# Shaping a nanobody interface on an IrrE-like protein

The target is an IrrE N-terminal-like domain-containing protein from Propionibacteriaceae, possibly a single domain of it. The binder is a nanobody.

Target sequence: MNPPNPWAWLRSRPCIDLVWGGLPAGWRGATDGRTIWIAEGLTQRERRSTLAHEITHIELGLLGPQPPVCEERVRVATARWLLPDIEDVVHVLADSTPQDAAVDLWVTDDMLQTRLAHLTDDERDHMRRHVCAAA

Starting design: QGQLVESGGGLVQPGGSLRLSCADAGDPLDSHWYAWYRQAPGKERELVARILLRGSTFYADFVKGRFTISRDNAKSTLYLQMNSLKPEDTAMYYCARIVLDPESETYWGQGTRVTVSA

Here is the predicted structure of the unmutated complex.
């Protein structure tokens, strides 16, 4: 399976415009469903994670201002999209700090922390078995 | 404008070994994700192994410990060590450079053929 690629998602949808900048100070991204705005001056990992977040708003139909529970839902769905296999995440973390793992997995630190904070019961059971066995 | 040049394919008997190489003349290997893919006749291209920016490795389930992806950053060369080869491993093997930014496209080598037959 190819790695998740938000840029490929965007390229396959020519009716959605990408605009760099035009955001309030402190905002990393926004979308109205037809346009995705991404802030200038972001690192590549930030751009990728931000684009994925805005795509997730579109895919979930959560456009416009969102209450905190819906924003959390978007963050969790984004993290699961960019890091679909928890075993891959655990594998990288076995040999690196969380900061180095985020670089290796090409996500922001916050995205990695979100993924780790939202494991399914099956994923949690899987990690218990494999961590103990690999020790 | 980097180029990926695979080598090391060939004919081998079941249970044999091969080491595939992929030279990337244009870029440091630790600046991108790299992968080996394979394509058997009439099948879709499938992931074999992946190596990430800092060297973490991933393998398809069918590999089952038989193959090892590695890299030599000083030589700008990616490797796939294939042991305990089976006839179902017969395919064209491709090196890929995966760039995950706005101008990124997966860049493929021309491939090297691996044939495993009695």
């Amino acid at each position: 399976m190819n790695p998740p690629n938000p840029w490929a998602w965007l390229r396959s949808r020519p009716c959605i415009d990408l605009v760099w900048g035009g955001l309030p100070a402190g905002w990393r991204g926004a979308t109205d469903g037809r346009t995705i705005w991404i802030a200038e001056g972001l690192t590549q990992r930030e751009r990728r994670s931000t684009l994925a977040h805005e795509i997730t708003h579109i895919e979930l139909g959560l456009l416009g201002p969102q209450p905190p529970v819906c924003e959390e839902r978007v963050r969790v769905a984004t993290a699961r999209w960019l890091l679909p296999d928890i075993e891959d995440v655990v594998h990288v973390l076995a040999d690196s700090t969380p900061q180095d793992a985020a670089v290796d997995l090409w996500v922001t630190d916050d995205m990695l922390q979100t993924r780790l904070a939202h494991l399914t019961d099956d994923e949690r059971d899987h990690m218990r078995r494999h961590v103990c066995a690999a020790a | 404008q980097g180029q990926l040049v695979e080598s090391g394919g060939g004919l081998v008997q079941p249970g044999g070994s091969l080491r595939l190489s992929c030279a990337d003349a244009g870029d440091p290997l630790d600046s991108h994700w790299y992968a080996w893919y394979r394509q058997a006749p009439g099948k879709e291209r499938e992931l074999v192994a992946r190596i990430l920016l800092r060297g973490s490795t991933f393998y398809a389930d069918f590999v089952k410990g038989r193959f090892t992806i590695s890299r030599d950053n000083a030589k700008s060369t990616l490797y796939l060590q294939m042991n305990s080869l089976k006839p179902e491993d017969t395919a064209m093997y491709y090196c890929a450079r995966i760039v995950l930014d706005p101008e990124s496209e997966t860049y493929w080598g021309q491939g090297t053929r691996v044939t495993v037959s009695a």

Residues are numbered sequentially along each chain, not by an antibody scheme. Every structure and effect here is a computed prediction, without experimental confirmation.

The starting design lays its CDR2 loop against a helical region of the target running from Asp88 to Leu105. Binder Leu53, Arg54 and Ser56 hydrogen-bond to target Asp104, while binder Phe58 rests on target Asp88, His91 and Val92. From CDR1, Trp33 touches target Pro3, Leu105 and Trp106, and CDR3 reaches target Trp7, Arg11 and Trp20.

Each variant is made from, and compared with, the best design so far, called the current lead.

## 1. L53I

L53I is flagged as a predicted affinity gain. In CDR2, isoleucine keeps leucine's backbone hydrogen bond to target Asp104 and its packing against target Trp106, but leaves target Val103. Binder Ser104 also loses a backbone hydrogen bond to target Arg11. Branching closer to the backbone may suit the loop, though the contacts do not explain the gain. This variant becomes the current lead.

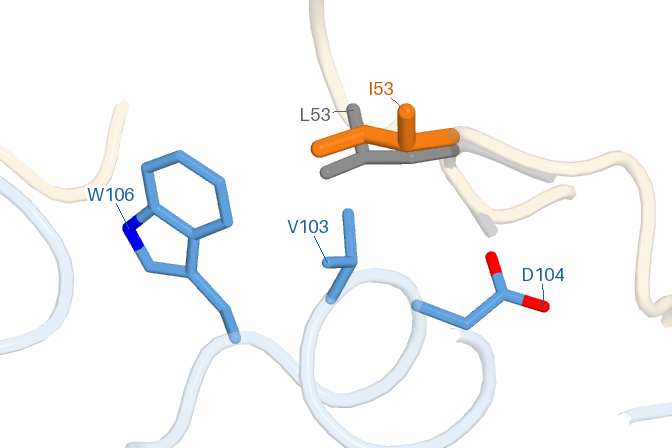
L53I beside target Val103, Asp104 and Trp106, with the old side chain in gray, the new one in orange and target residues in blue. Here and below, any dashes link polar atoms that lie close in one sampled model; the text counts only contacts that most of the models share.

## 2. R50Q

For R50Q, the computed verdict is a large gain. Arg50, in CDR2, forms a salt bridge with target Asp88 in the starting design, but in the current lead it only grazes target Met1, Asn2 and Pro3. Glutamine lies against Met1 and hydrogen-bonds to its backbone.

Binder Trp33, Ile53 and Ser56 gain packing against target Met1, Val103 and Val92, respectively, while binder Tyr37 and Ile98 lose contacts with target Asn2 and Pro3. A shorter, neutral side chain plausibly lets the target's N-terminus settle against the binder. R50Q is carried forward with L53I.

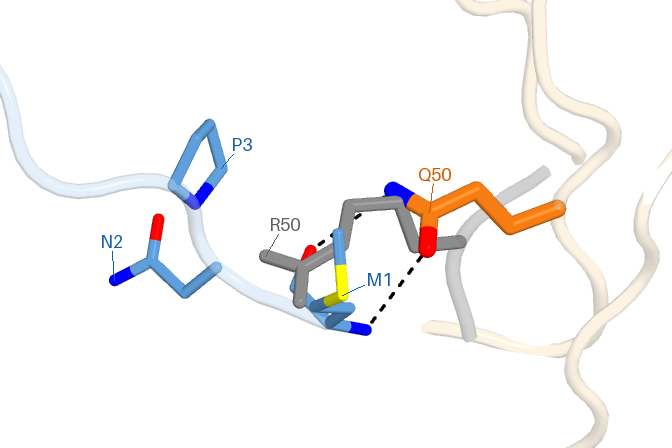
R50Q with target Met1, Asn2 and Pro3.

## 3. L52Y and I53T

With L52Y and I53T, predicted binding decreases sharply. In the current lead, Leu52 touches target Asp104, and Ile53 touches target Val103 and Trp106. Neither replacement can be placed reliably. Tyrosine may crowd the site, and threonine offers less nonpolar surface, but their effects cannot be separated. Both are dropped.

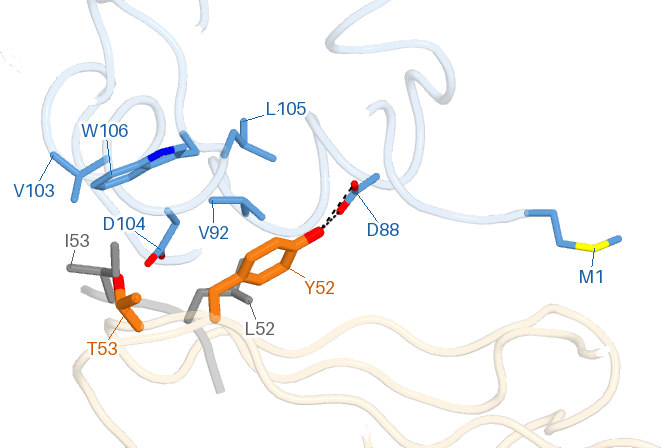
L52Y and I53T with target residues including Met1, Val103, Asp104 and Trp106.

## 4. W33L and T57S

W33L with T57S is flagged as a predicted affinity loss. Binder Trp33 covers target Met1 and Pro3 and hydrogen-bonds to the backbone of target Asp104. Leucine, smaller and without the ring NH, only brushes Pro3. Binder Ser57 preserves threonine's backbone bond to target His91, so suspicion falls on W33L, although it is not tested alone. Neither change is kept.

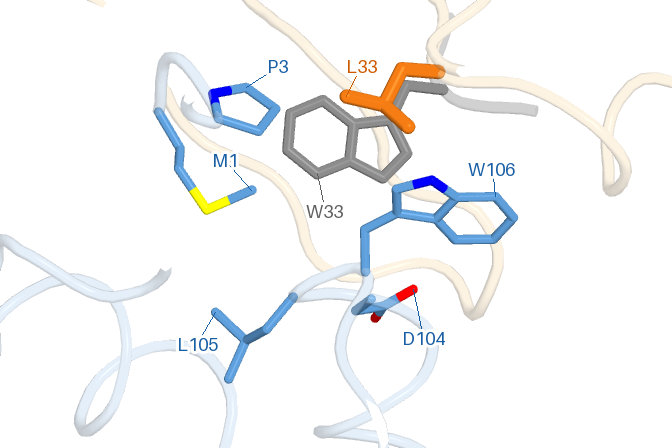
W33L with target Met1, Pro3, Asp104, Leu105 and Trp106.

## 5. Q50I

The modelled verdict on Q50I is a loss. Isoleucine still meets target Met1, but a hydrocarbon side chain cannot reproduce glutamine's hydrogen bond to that residue's backbone. This suggests that the amide contributes more than bulk, and Gln50 stays.

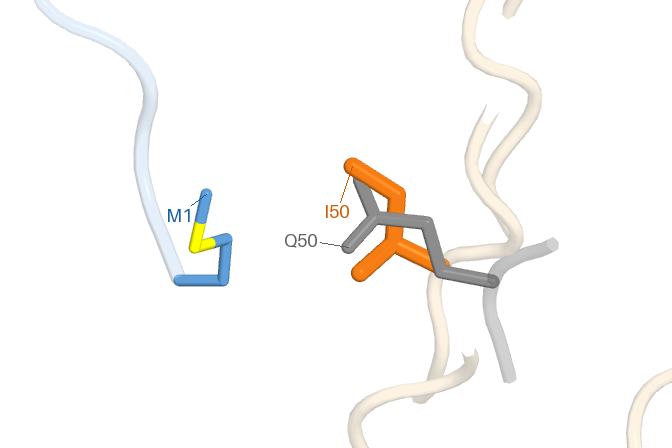
Q50I with target Met1.

## 6. F58H

F58H brings a decrease in predicted binding. Phe58, in CDR2, spans target Met1, Asp88, His91 and Val92. Histidine retains only Met1 and His91, and binder Ser56 loses its hydrogen bond to target Asp104. The smaller, more polar ring seems to cover this patch less well, and it is not adopted.

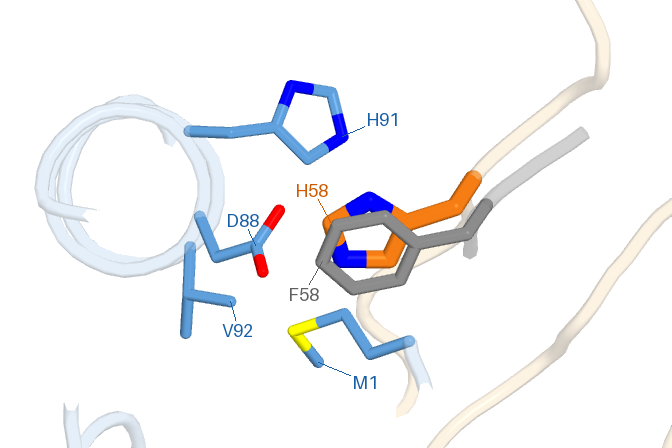
F58H with target Met1, Asp88, His91 and Val92.

## 7. F58M

F58M is flagged as a large loss in predicted affinity. Of phenylalanine's partners, methionine keeps only target Asp88. Target Met1 also loses its packing with binder Trp33 and its hydrogen bond with binder Gln50, although binder Leu47 now touches it. A flexible chain apparently cannot replace the flat ring, even though both are hydrophobic. The current lead stands.

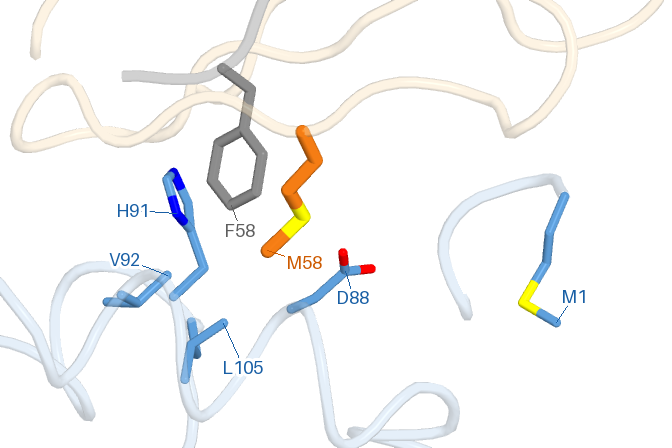
F58M with target Met1, Asp88, His91, Val92 and Leu105.

## 8. G55L

For G55L, the computed verdict is a loss. Glycine and leucine alike make only glancing contact with target Asp104, so the contacts offer no explanation. Glycine permits backbone angles that are unfavorable for other residues, and CDR2 may need that freedom here. Gly55 is retained.

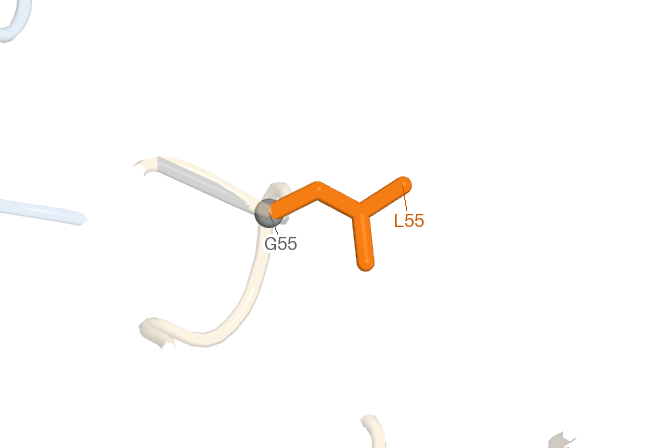
G55L, with no target residue near enough to be drawn.

## 9. F58V

With F58V, modelled binding decreases. Valine scarcely reaches target Met1 and His91 and gives up target Asp88 and Val92. Binder Leu52 picks up Met1, without rescuing the variant. Valine is probably too short to span the surface that phenylalanine covers, and the change is discarded.

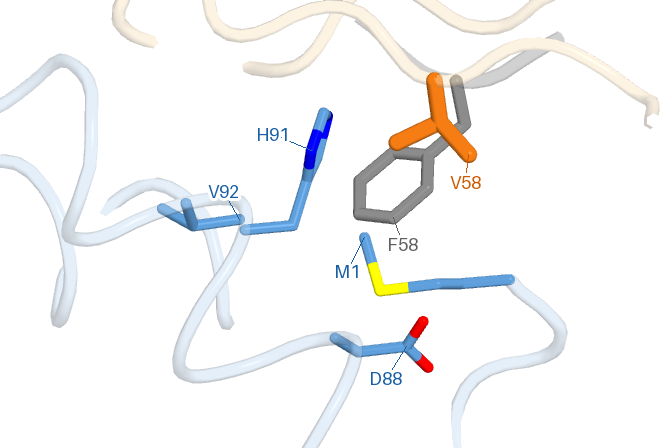
F58V with target Met1, Asp88, His91 and Val92.

## 10. R54F

R54F is flagged as a large predicted loss of affinity. At this CDR2 position, phenylalanine preserves the packing against target Asp100, Val103 and Asp104, along with the backbone hydrogen bond to Asp104. The salt bridge to Asp100 disappears, and binder Ser56 comes off target Val92. With so much packing preserved, the likely lesson is that this acidic surface favors a positive charge here. Arg54 stays.

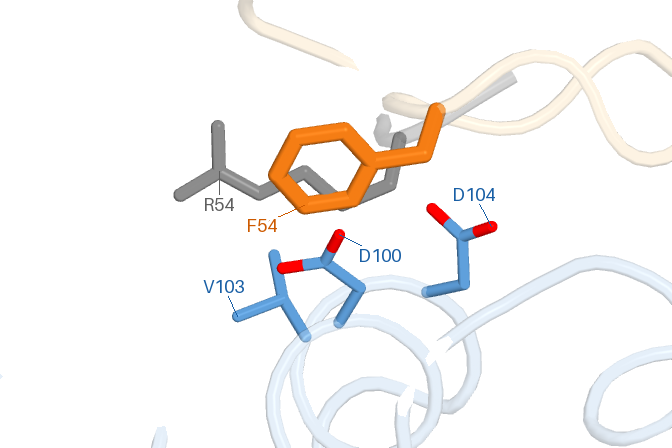
R54F with target Asp100, Val103 and Asp104.

## 11. L52K

The predicted verdict on L52K is a large loss. Lysine lies against target Asp104, as leucine does, but forms no salt bridge. Binder Trp33 loses target Met1, and binder Phe58 loses target Asp88 and His91. A nearby opposite charge does not guarantee a pairing, and lysine may instead unsettle its neighbors. It is not kept.

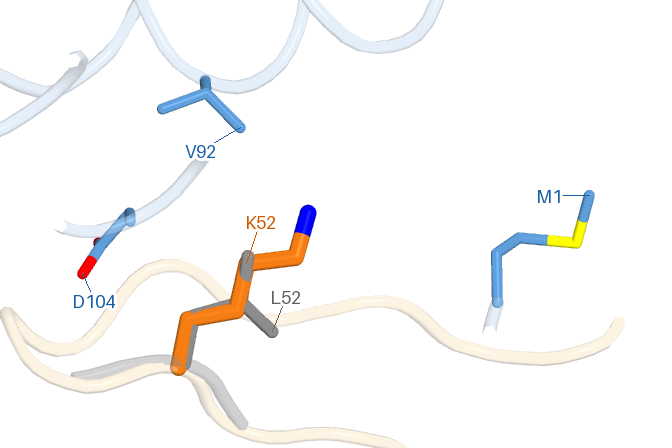
L52K with target Met1, Val92 and Asp104.

## 12. L52H

L52H produces a steep decrease in computed binding. Histidine maintains the contact with target Asp104, which even gains a backbone hydrogen bond from binder Gly55 and packing from binder Ser56. The contacts therefore leave the result unexplained. Together with the lysine and tyrosine variants, it hints that this position prefers leucine's shape and nonpolar character. Leu52 remains.

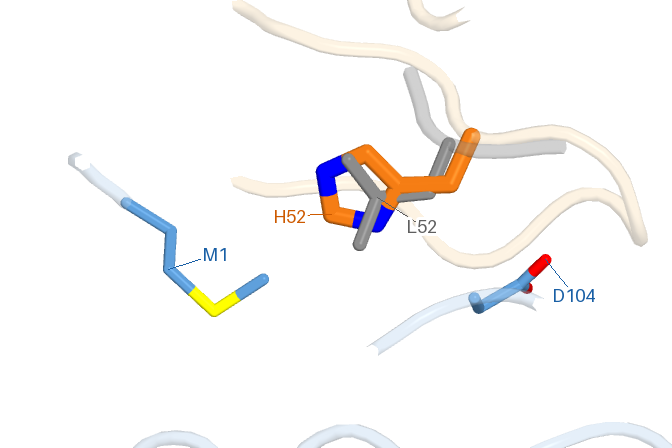
L52H with target Met1 and Asp104.

## 13. W33I and P102K

W33I with P102K is flagged as making little difference to predicted affinity. Isoleucine loses tryptophan's hydrogen bond to target Asp104 and only skims target Met1 and Pro3. In CDR3, where proline touches just target Trp7, lysine adds target Leu18 and Trp20 and a backbone hydrogen bond to target Arg11. Binder Asp101 also gains a salt bridge with target Arg47. Gains in one loop may offset losses in the other, but neither change is isolated. The current lead is unchanged.

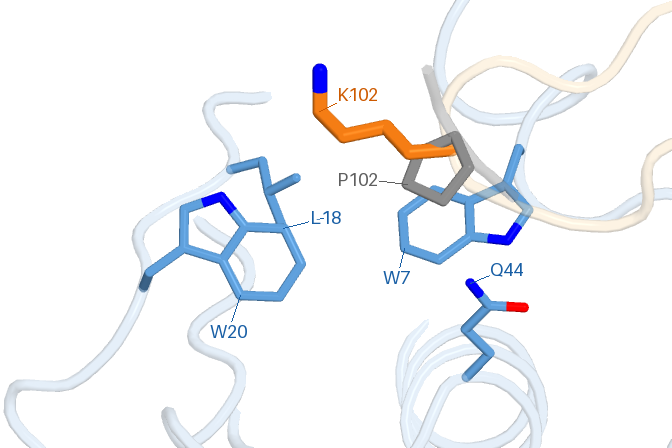
P102K with target Trp7, Leu18, Trp20 and Gln44.

## 14. P102E and E103D

For P102E with E103D, the modelled verdict is a gain. Glutamate keeps proline's contact with target Trp7 and adds packing against target Trp20. It also makes a backbone hydrogen bond to target Arg11, a hydrogen bond to target Gln44 and a salt bridge with target Arg47. Nearby, binder Ser104 engages Trp7 and Arg11 too.

Binder position 103 has no stable target contact before or after. Glu102, which complements this basic patch, is thus the likelier contributor, though an effect of Asp103 on loop shape cannot be excluded. Both changes join the current lead.

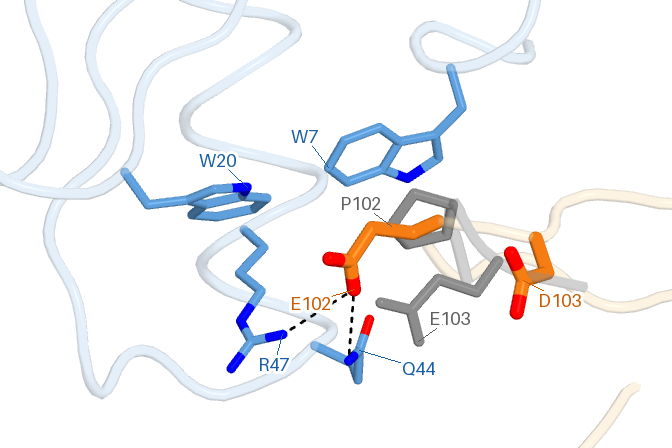
P102E and E103D with target Trp7, Trp20, Gln44 and Arg47.

## 15. F58Q

With F58Q, predicted binding decreases. Glutamine makes only faint contact with target Met1, Asp88, His91 and Val92, where phenylalanine sits closely, and binder Gln50 loses its hydrogen bond to Met1. As with histidine, methionine and valine, the lack of a broad nonpolar ring is a plausible cause. Phe58 stays.

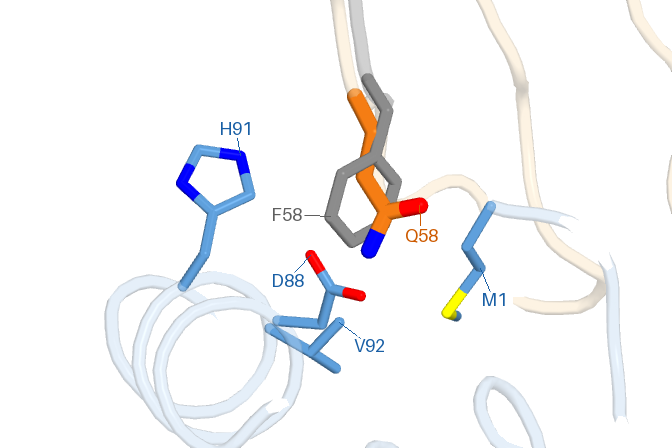
F58Q with target Met1, Asp88, His91 and Val92.

## 16. S56D

S56D is flagged as an expected affinity loss. At this CDR2 position, aspartate keeps the contact with target Val92 and gains a hydrogen bond to target Ser96. However, it loses serine's hydrogen bond to target Asp104 and puts a negative charge near both that residue and target Asp95. Repulsion probably contributes to the loss, and the change is dropped.

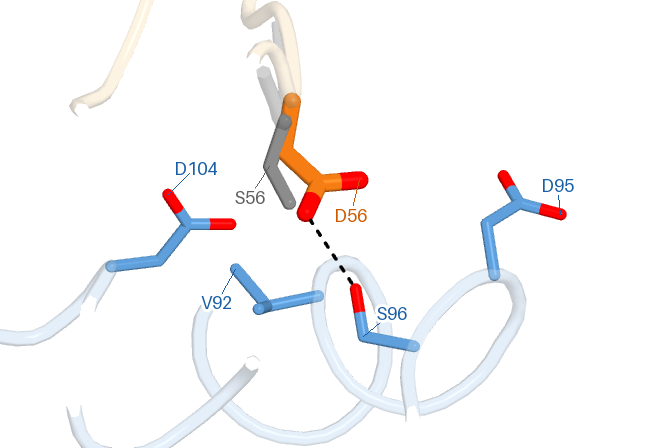
S56D with target Val92, Asp95, Ser96 and Asp104.

## 17. S56N and D101V

The computed verdict on S56N with D101V is a loss. Neutral asparagine keeps serine's contacts with target Val92 and Asp104 and adds a hydrogen bond to target Ser96. In CDR3, valine touches target Gln44 as aspartate does, but binder Glu102 loses its salt bridge with target Arg47, and binder Ser104 loses a hydrogen bond to target Arg11. The cost could come from a disturbed CDR3, from extra bulk at position 56, or from both. Neither change is carried forward.

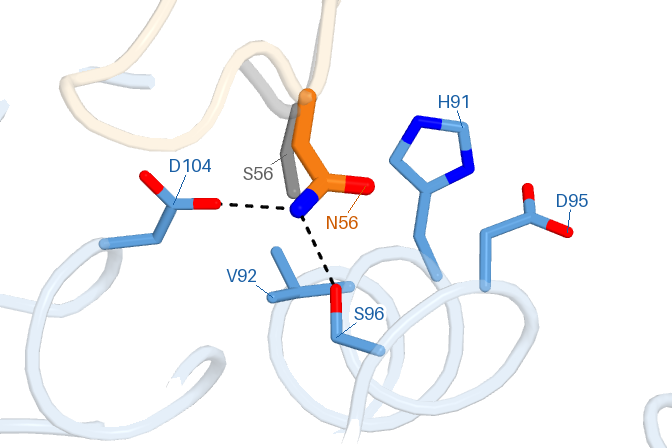
S56N with target His91, Val92, Asp95, Ser96 and Asp104.

## The final design and what the target wants

The best design overall is variant 14, which carries R50Q, L53I, P102E and E103D. It is predicted to bind far better than the starting design, and its interface is modelled with confidence.

Final design: QGQLVESGGGLVQPGGSLRLSCADAGDPLDSHWYAWYRQAPGKERELVAQILIRGSTFYADFVKGRFTISRDNAKSTLYLQMNSLKPEDTAMYYCARIVLDEDSETYWGQGTRVTVSA

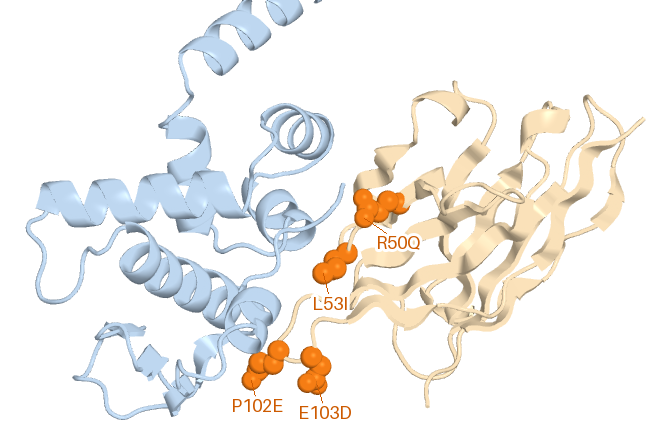
The whole final complex, with the target in pale blue, the binder in pale orange and the side chains that differ from the start as orange spheres.

The predictions favor a CDR2 loop that surrounds target Asp104 with hydrogen bonds, from its backbone and from a small, neutral serine at 56. Within that loop they favor leucine at 52, isoleucine at 53 against target Val103 and Trp106, a positive arginine at 54 facing target Asp100, and glycine at 55.

Around target Met1, they favor a neutral hydrogen-bonding side chain at binder position 50 and a phenylalanine ring at 58 that extends to target Asp88, His91 and Val92. Binder Trp33 appears useful here, as does an acidic residue at binder position 102 facing target Gln44 and Arg47, although the evidence for both comes from paired changes.

The predictions disfavor giving up the binder's phenylalanine at 58 or its charge at 54, placing polar or charged residues at 52, adding bulk at 55, and bringing a negative charge to 56 beside the target's aspartates.